Designing a nanobody against acylphosphatase

The nanobody covers a face of acylphosphatase formed by beta strands and neighboring loops, where hydrophobic side chains lie among charged and polar ones. Every structure and outcome here is a computed prediction, with no experiment behind it.

The target sequence is: MSVDLFAFHVRITGKVQGVSYRAWTRDEAVQLGLTGWVRNEGDGSVSALIVGTSKSTSAMLERLWDGPSGSKVRAVDPQAIILDRALDGFVIADTV

The starting nanobody is: QVQLVESGGGLVQSGDSLRLSCTASGRTFSELIMGWYRQAPGKRRELVADIFSNGRAYYADSVKGRFTISRDNTKDTVYLQMNSLKPEDTAVYYCNADDFRELKNYWGKGTQVTVSS

A model of the two together, with the target as the first chain:
Amino acid sequence: MSVDLFAFHVRITGKVQGVSYRAWTRDEAVQLGLTGWVRNEGDGSVSALIVGTSKSTSAMLERLWDGPSGSKVRAVDPQAIILDRALDGFVIADTV
Amino acid sequence: QVQLVESGGGLVQSGDSLRLSCTASGRTFSELIMGWYRQAPGKRRELVADIFSNGRAYYADSVKGRFTISRDNTKDTVYLQMNSLKPEDTAVYYCNADDFRELKNYWGKGTQVTVSS
């Protein structure tokens, strides 16, 4: 079965660490049926990989601007990625 | 497995330039986000810049306008051109290969950059 897969590597900047942004991101992604991951970066930004349908990934890119209470998103920078299959689940990953 | 070898570090004076190089082996280079991180004594390792295979680059705010990341996919090499160096740029600089599809990262051993005033 072929499925149109859309995938984006996303860099999120602003006040996004220490405010539960990763947990919020995972919860939103699960609601939208997305797979991938989210992690903190060493410069204070957050990165994510989101994988799913065109509708779900587009919705997620819009939601990432919102964030949880206490966050303040300055930028959401997506980069389209080619994937040939969905990932397993949506996980919070450790900072590199 | 990916192995990374950095070069180009050294001791320079404030205002000088240096160019770091990192050569990757063991995996398809074009599938990786290549990047540079740095760690000063007593500080966390921080992202300096990274670059996708298509050339799209990201820079930490502290280095924007001074540093330029580039990559040569035919030589499996990533570069960091560091201009207008400041003492606060003093750190060990690490090459990173981010296999973001597998959520795995590979690191070089690091190269020291020391900027004297």

Numbering runs sequentially along each chain and follows no antibody scheme. At the start, the binder's CDR1 touches target H9, while CDR2 meets target H9, R11, D43, Q79 and I81. CDR3 spreads across the region around target W37 and R39, and joins framework residues in contacting target V96. Each variant carries binder mutations made on the parent, meaning the best design so far, and is compared with it.

For the binder carrying F to M at position 100, predicted association is strongly disfavored relative to the parent. This CDR3 phenylalanine rests against target H9, L49 and I81 and makes a backbone hydrogen bond to target W37. With methionine, the binder cannot be placed reliably, so a flexible chain may be a poor substitute for the flat ring.

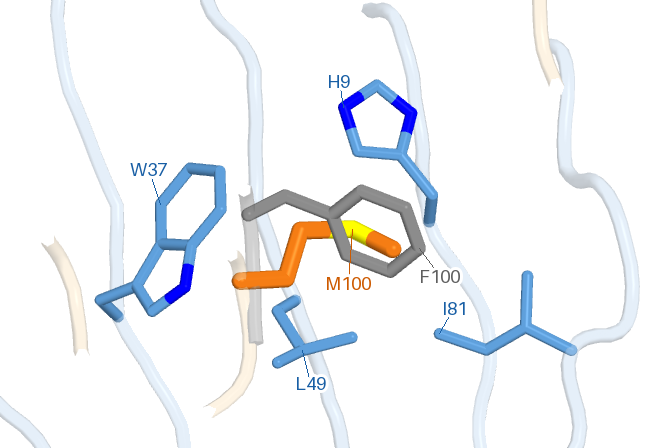
F to M at position 100, with the old side chain gray, the new one orange, and target H9, W37, L49 and I81 blue. In every panel, a dashed line is a polar contact in that particular model; the description keeps to bonds found in a majority of the models.

The variant with D to L at position 50 and F to L at position 100 is predicted to be highly detrimental. Binder D50 in CDR2 forms a salt bridge with target R11, which leucine cannot make. No dependable binding geometry emerges, and the lost charge cannot be separated from the lost ring.

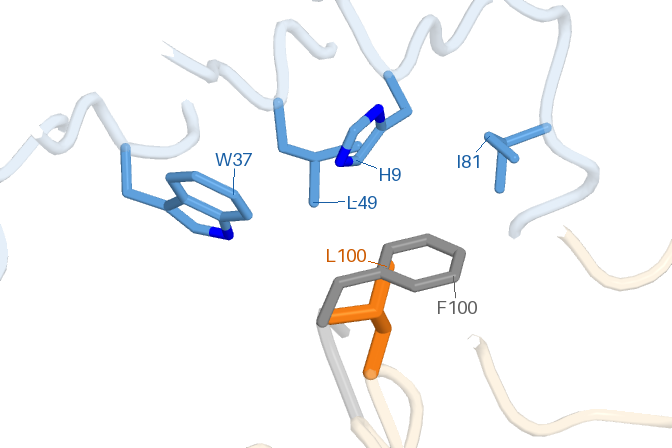
F to L at position 100, overlaid on the parent's pose beside target H9, W37, L49 and I81.

Together, R to H at position 56 and F to S at position 100 are expected to leave the binder holding about as tightly, and the parent stays. Serine keeps the backbone hydrogen bond to target W37 but gives up the ring's packing. In CDR2, histidine retains arginine's hydrogen bond to target Q79, packs against it and also bonds to target D77, while binder N54 gains a bond to Q79. These polar gains may offset the missing ring.

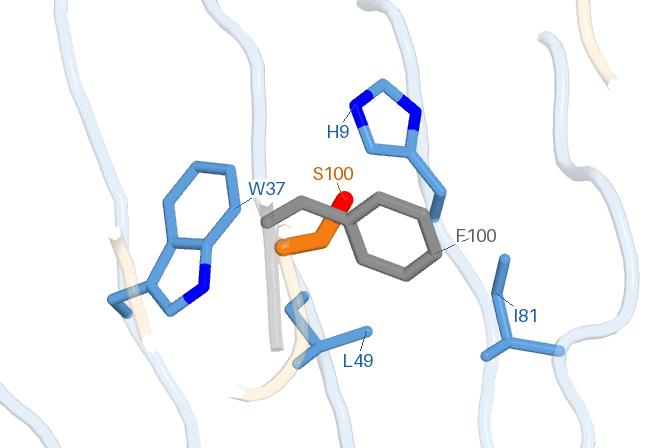
F to S at position 100, with target H9, W37, L49 and I81.

With R to D at position 56, modelled association is disfavored. Aspartate touches target Q79 without arginine's hydrogen bond, and binder W107 loses contact with target V96. A negative charge near target D77 may add to the cost.

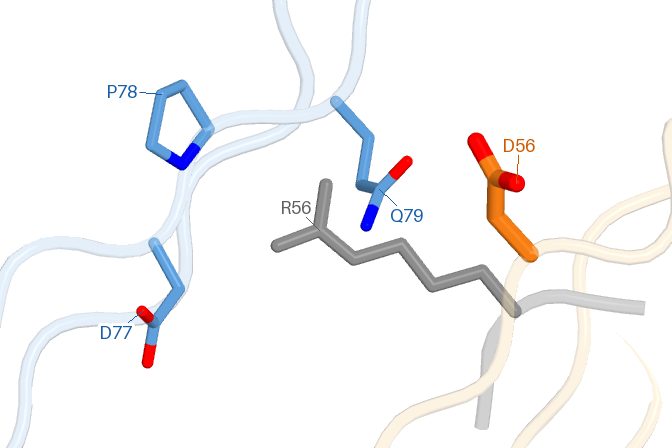
R to D at position 56, with target D77, P78 and Q79.

For L to A at position 103, the computed verdict is severely detrimental. This CDR3 leucine lies against target W37 and A93, and the variant has no well-defined placement. Alanine is probably too short to cover that hydrophobic patch.

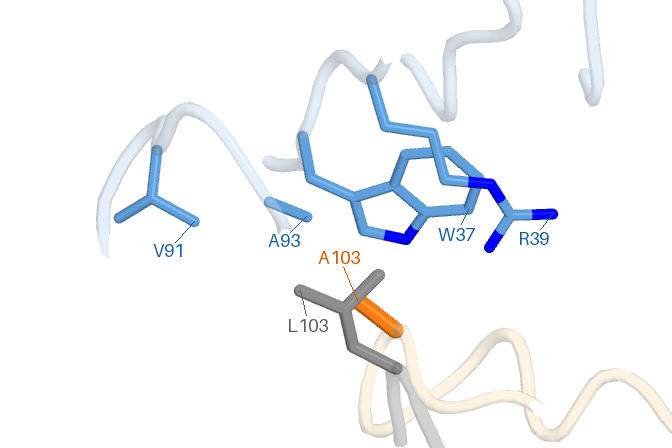
L to A at position 103, with target W37, R39, V91 and A93.

Combining Y to R at position 58 with D to L at position 98 is predicted to leave binding much weaker. In the parent, Y58 of CDR2 leans on target R11 and hydrogen bonds to target D43, while D98 of CDR3 forms a salt bridge with target R39. The variant's geometry is uncertain, but placing a positive charge beside R11 and removing the partner of R39 could each hurt.

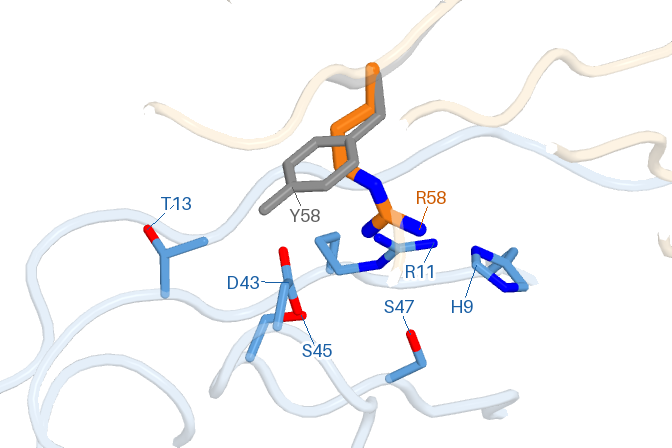
Y to R at position 58, overlaid on the parent's pose near target H9, R11 and D43.

For the binder carrying R to Y at position 101 and L to F at position 103, computed association is heavily disfavored. Binder R101 in CDR3 contacts target L83 and hydrogen bonds to the backbone of target I82, while binder L103 covers target W37 and A93. The new rings may crowd the loop, although there is no trustworthy complex to confirm this.

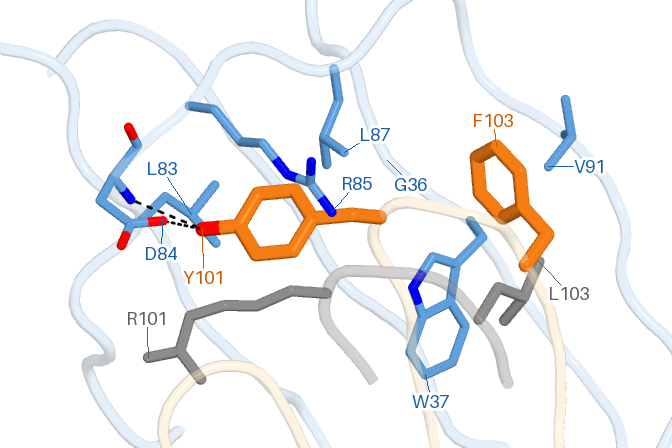
R to Y at position 101 and L to F at position 103, with target W37, L83, R85 and V91.

The variant with F to L at position 100 and L to Y at position 103 is modelled as very detrimental. It removes a ring from target H9, L49 and I81 and introduces one where leucine meets target W37. No reliable arrangement results, suggesting that aromatic bulk cannot simply move between these sites.

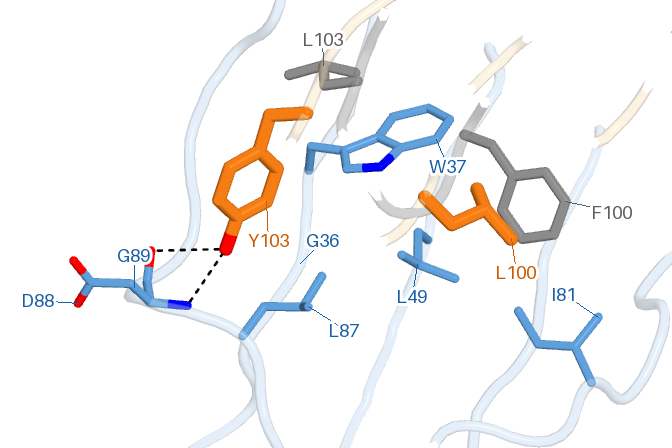
F to L at position 100 and L to Y at position 103, with target W37, L49, I81 and L87.

Together, F to L at position 52 and N to F at position 96 are predicted to tighten binding, and this variant becomes the parent. In CDR2, leucine keeps the contact with target H9 but releases target Q79 and I81. In CDR3, phenylalanine reaches target V96, where asparagine has no steady partner. Binder L47 also gains contact with target G42, binder S53 hydrogen bonds to Q79, and binder D50 comes near the like charge of target E41. The added hydrophobic contact plausibly helps, but neither mutation is tested alone.

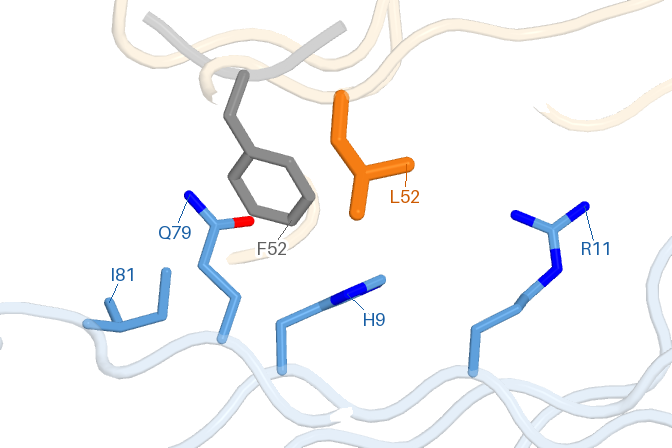
F to L at position 52, with target H9, R11, Q79 and I81.

With D to L at position 98 and F to R at position 100, predicted association falls far below the parent's. Binder D98 sits near the like charge of target E41 but pairs with target R39, and binder F100 now lies against target H9, W37 and I81. The variant cannot be positioned with confidence. Losing the salt bridge and putting a charge on a largely nonpolar patch are both plausible causes.

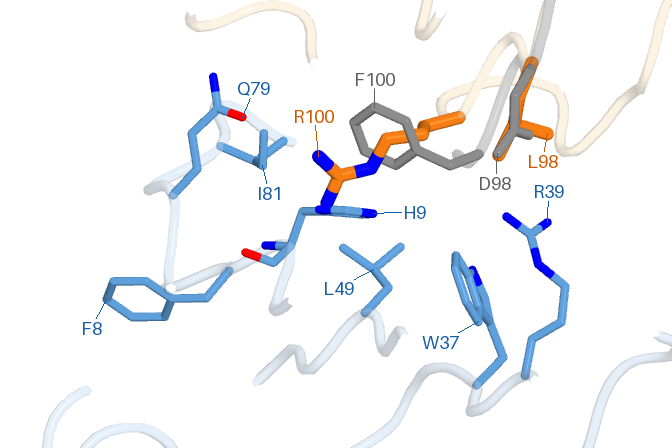
D to L at position 98 and F to R at position 100, overlaid on the parent's pose near target H9, W37, R39 and I81.

For R to A at position 101, the computed verdict is detrimental. Arginine in this parent rests on target L83, whereas alanine only grazes target L83, R85 and L87. Contacts between CDR2 and target Q79 also rearrange, but the simplest inference is that a methyl group covers too little of L83.

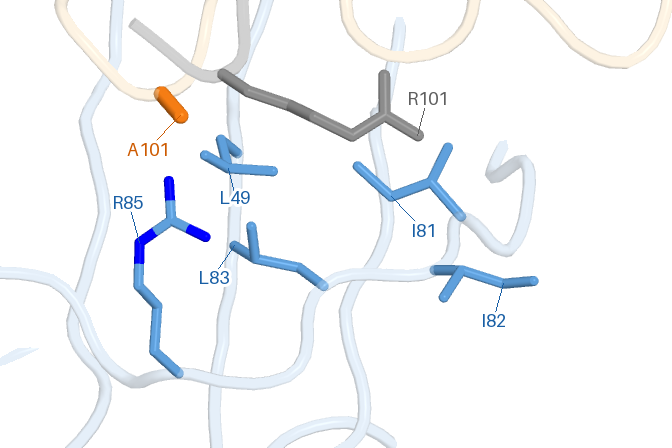
R to A at position 101, with target I81, I82, L83 and R85.

Pairing S to T at position 53 with Y to H at position 59 is expected to strengthen binding, and both CDR2 mutations are carried forward. Threonine preserves serine's hydrogen bond to target Q79. Tyrosine only brushes target D43, and histidine has no lasting target contact. These contacts do not explain the gain.

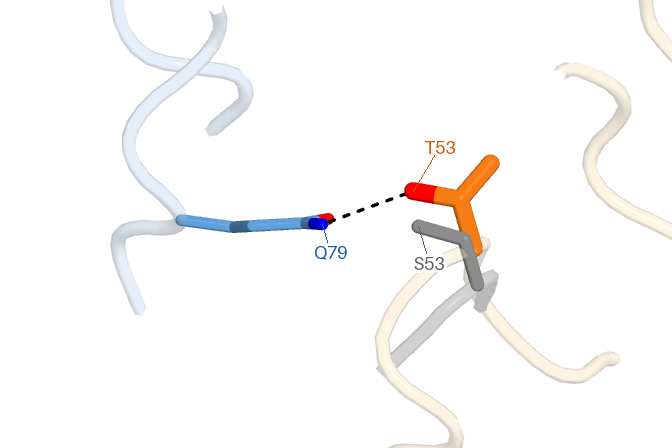
S to T at position 53, with target Q79.

For the binder carrying F to N at position 96 and N to D at position 105, modelled association is strongly disfavored. Both parent residues touch target V96, and the variant finds no dependable placement. Besides removing the ring, it may put an acid near the target's terminal carboxylate. Earlier designs dock with asparagine at binder position 96, which casts suspicion on the aspartate without isolating it.

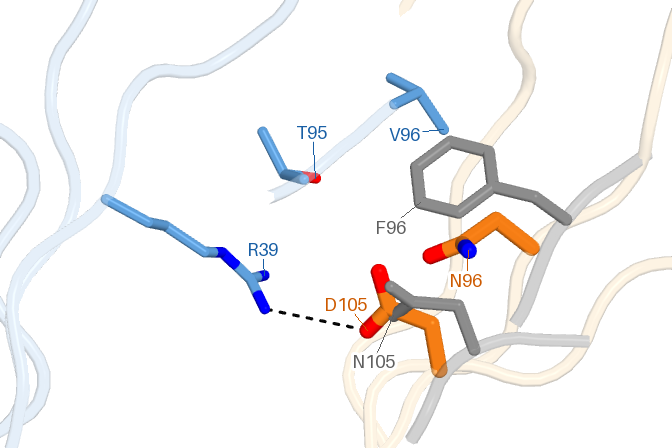
F to N at position 96 and N to D at position 105, with target R39, T95 and V96.

The variant with F to L at position 100 alone is predicted to be highly detrimental. The parent's ring fits against target H9, W37 and I81, while leucine leaves the complex poorly defined. As with methionine, hydrophobic character alone seems insufficient here.

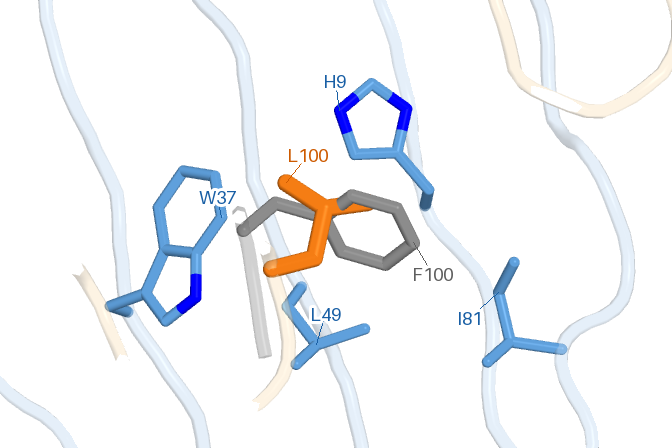
F to L at position 100, overlaid on the parent's pose with target H9, W37, L49 and I81.

Together, Y to L at position 58 and F to Y at position 100 are expected to loosen binding greatly. Binder Y58 now lies along target R11 and hydrogen bonds to target D77, a bond leucine cannot supply. Tyrosine at position 100 adds a hydroxyl to the ring that meets target H9, W37 and I81. Either change could be responsible, and the variant's structure is too uncertain to decide.

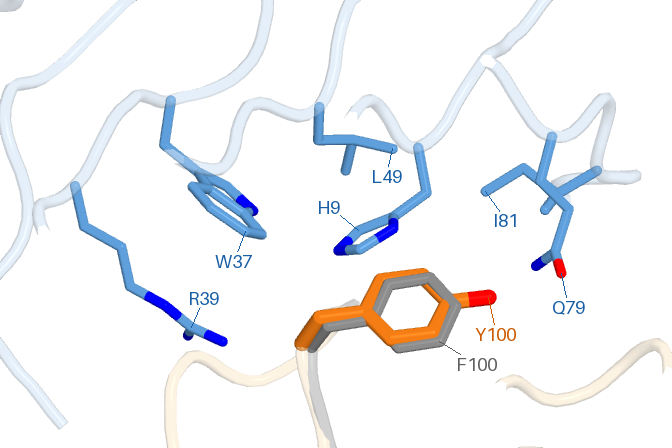
F to Y at position 100, with target H9, W37, L49 and I81.

With L to M at position 103, computed association is heavily disfavored. Methionine still touches target W37 but trades target A93 for V91, and binder R101 regains its hydrogen bond to the backbone of target I82. Such modest shifts hardly explain so large a loss, though leucine's branched shape may matter.

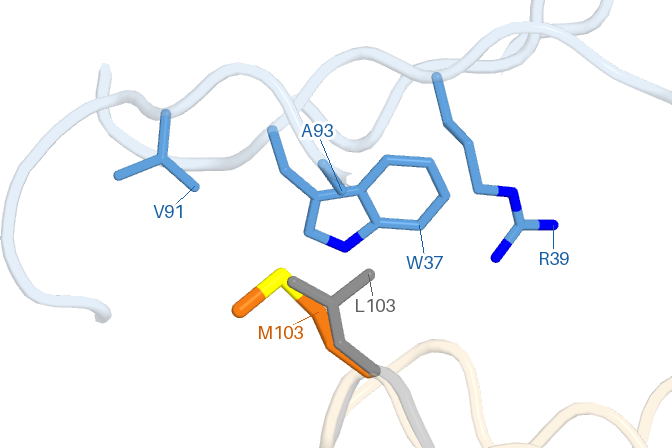
L to M at position 103, with target W37, R39, V91 and A93.

For R to V at position 101, the predicted verdict is beneficial, and the mutation is kept. Valine contacts target L83 as arginine does, while binder R56 loses its packing against target D77. Valine may offer the nonpolar surface that alanine lacks, with less flexibility than arginine and no positive charge near target R85.

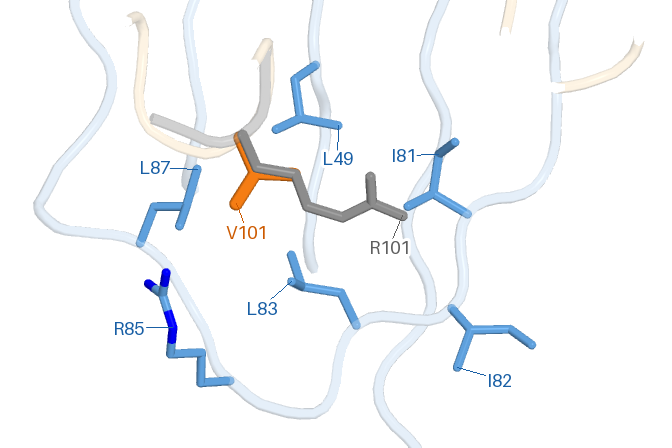
R to V at position 101, with target I81, L83, R85 and L87.

The best design overall carries F to L at position 52, S to T at position 53, Y to H at position 59, N to F at position 96 and R to V at position 101. Its interface is modelled with confidence, and its predicted binding is far better than that of the starting nanobody.

Its sequence is: QVQLVESGGGLVQSGDSLRLSCTASGRTFSELIMGWYRQAPGKRRELVADILTNGRAYHADSVKGRFTISRDNTKDTVYLQMNSLKPEDTAVYYCFADDFVELKNYWGKGTQVTVSS

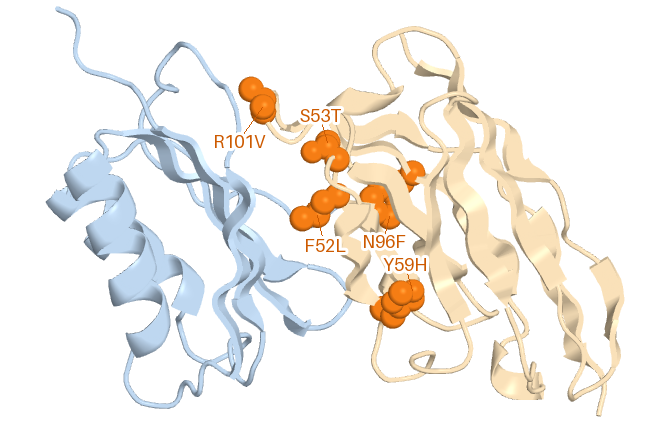
The final complex, with the target pale blue, the binder pale orange and side chains that differ from the start as orange spheres.

Against this target, the predictions favor a closely fitted hydrophobic CDR3: phenylalanine at position 100 against target H9, W37, L49 and I81, leucine at 103 against target W37 and A93, and valine at 101 against target L83. They also favor surrounding target V96 with binder Y37, F96, N105 and W107. Around this core, the preferred design matches charges, with binder D50, D98 and E102 pairing with target R11, R39 and R85, respectively, and binder R56 with target D77. Binder T53 and Y58 add hydrogen bonds to target Q79 and D77.

The predictions disfavor an acid at binder position 56, alanine at 101, alanine or methionine at 103, and methionine or leucine at 100. The only tolerated replacement at 100 is serine accompanied by histidine at 56. Removing the acids at 50 or 98, replacing the tyrosine at 58, placing a ring at 101 or 103, and adding an acid at 105 also look risky, although that evidence comes only from paired mutations.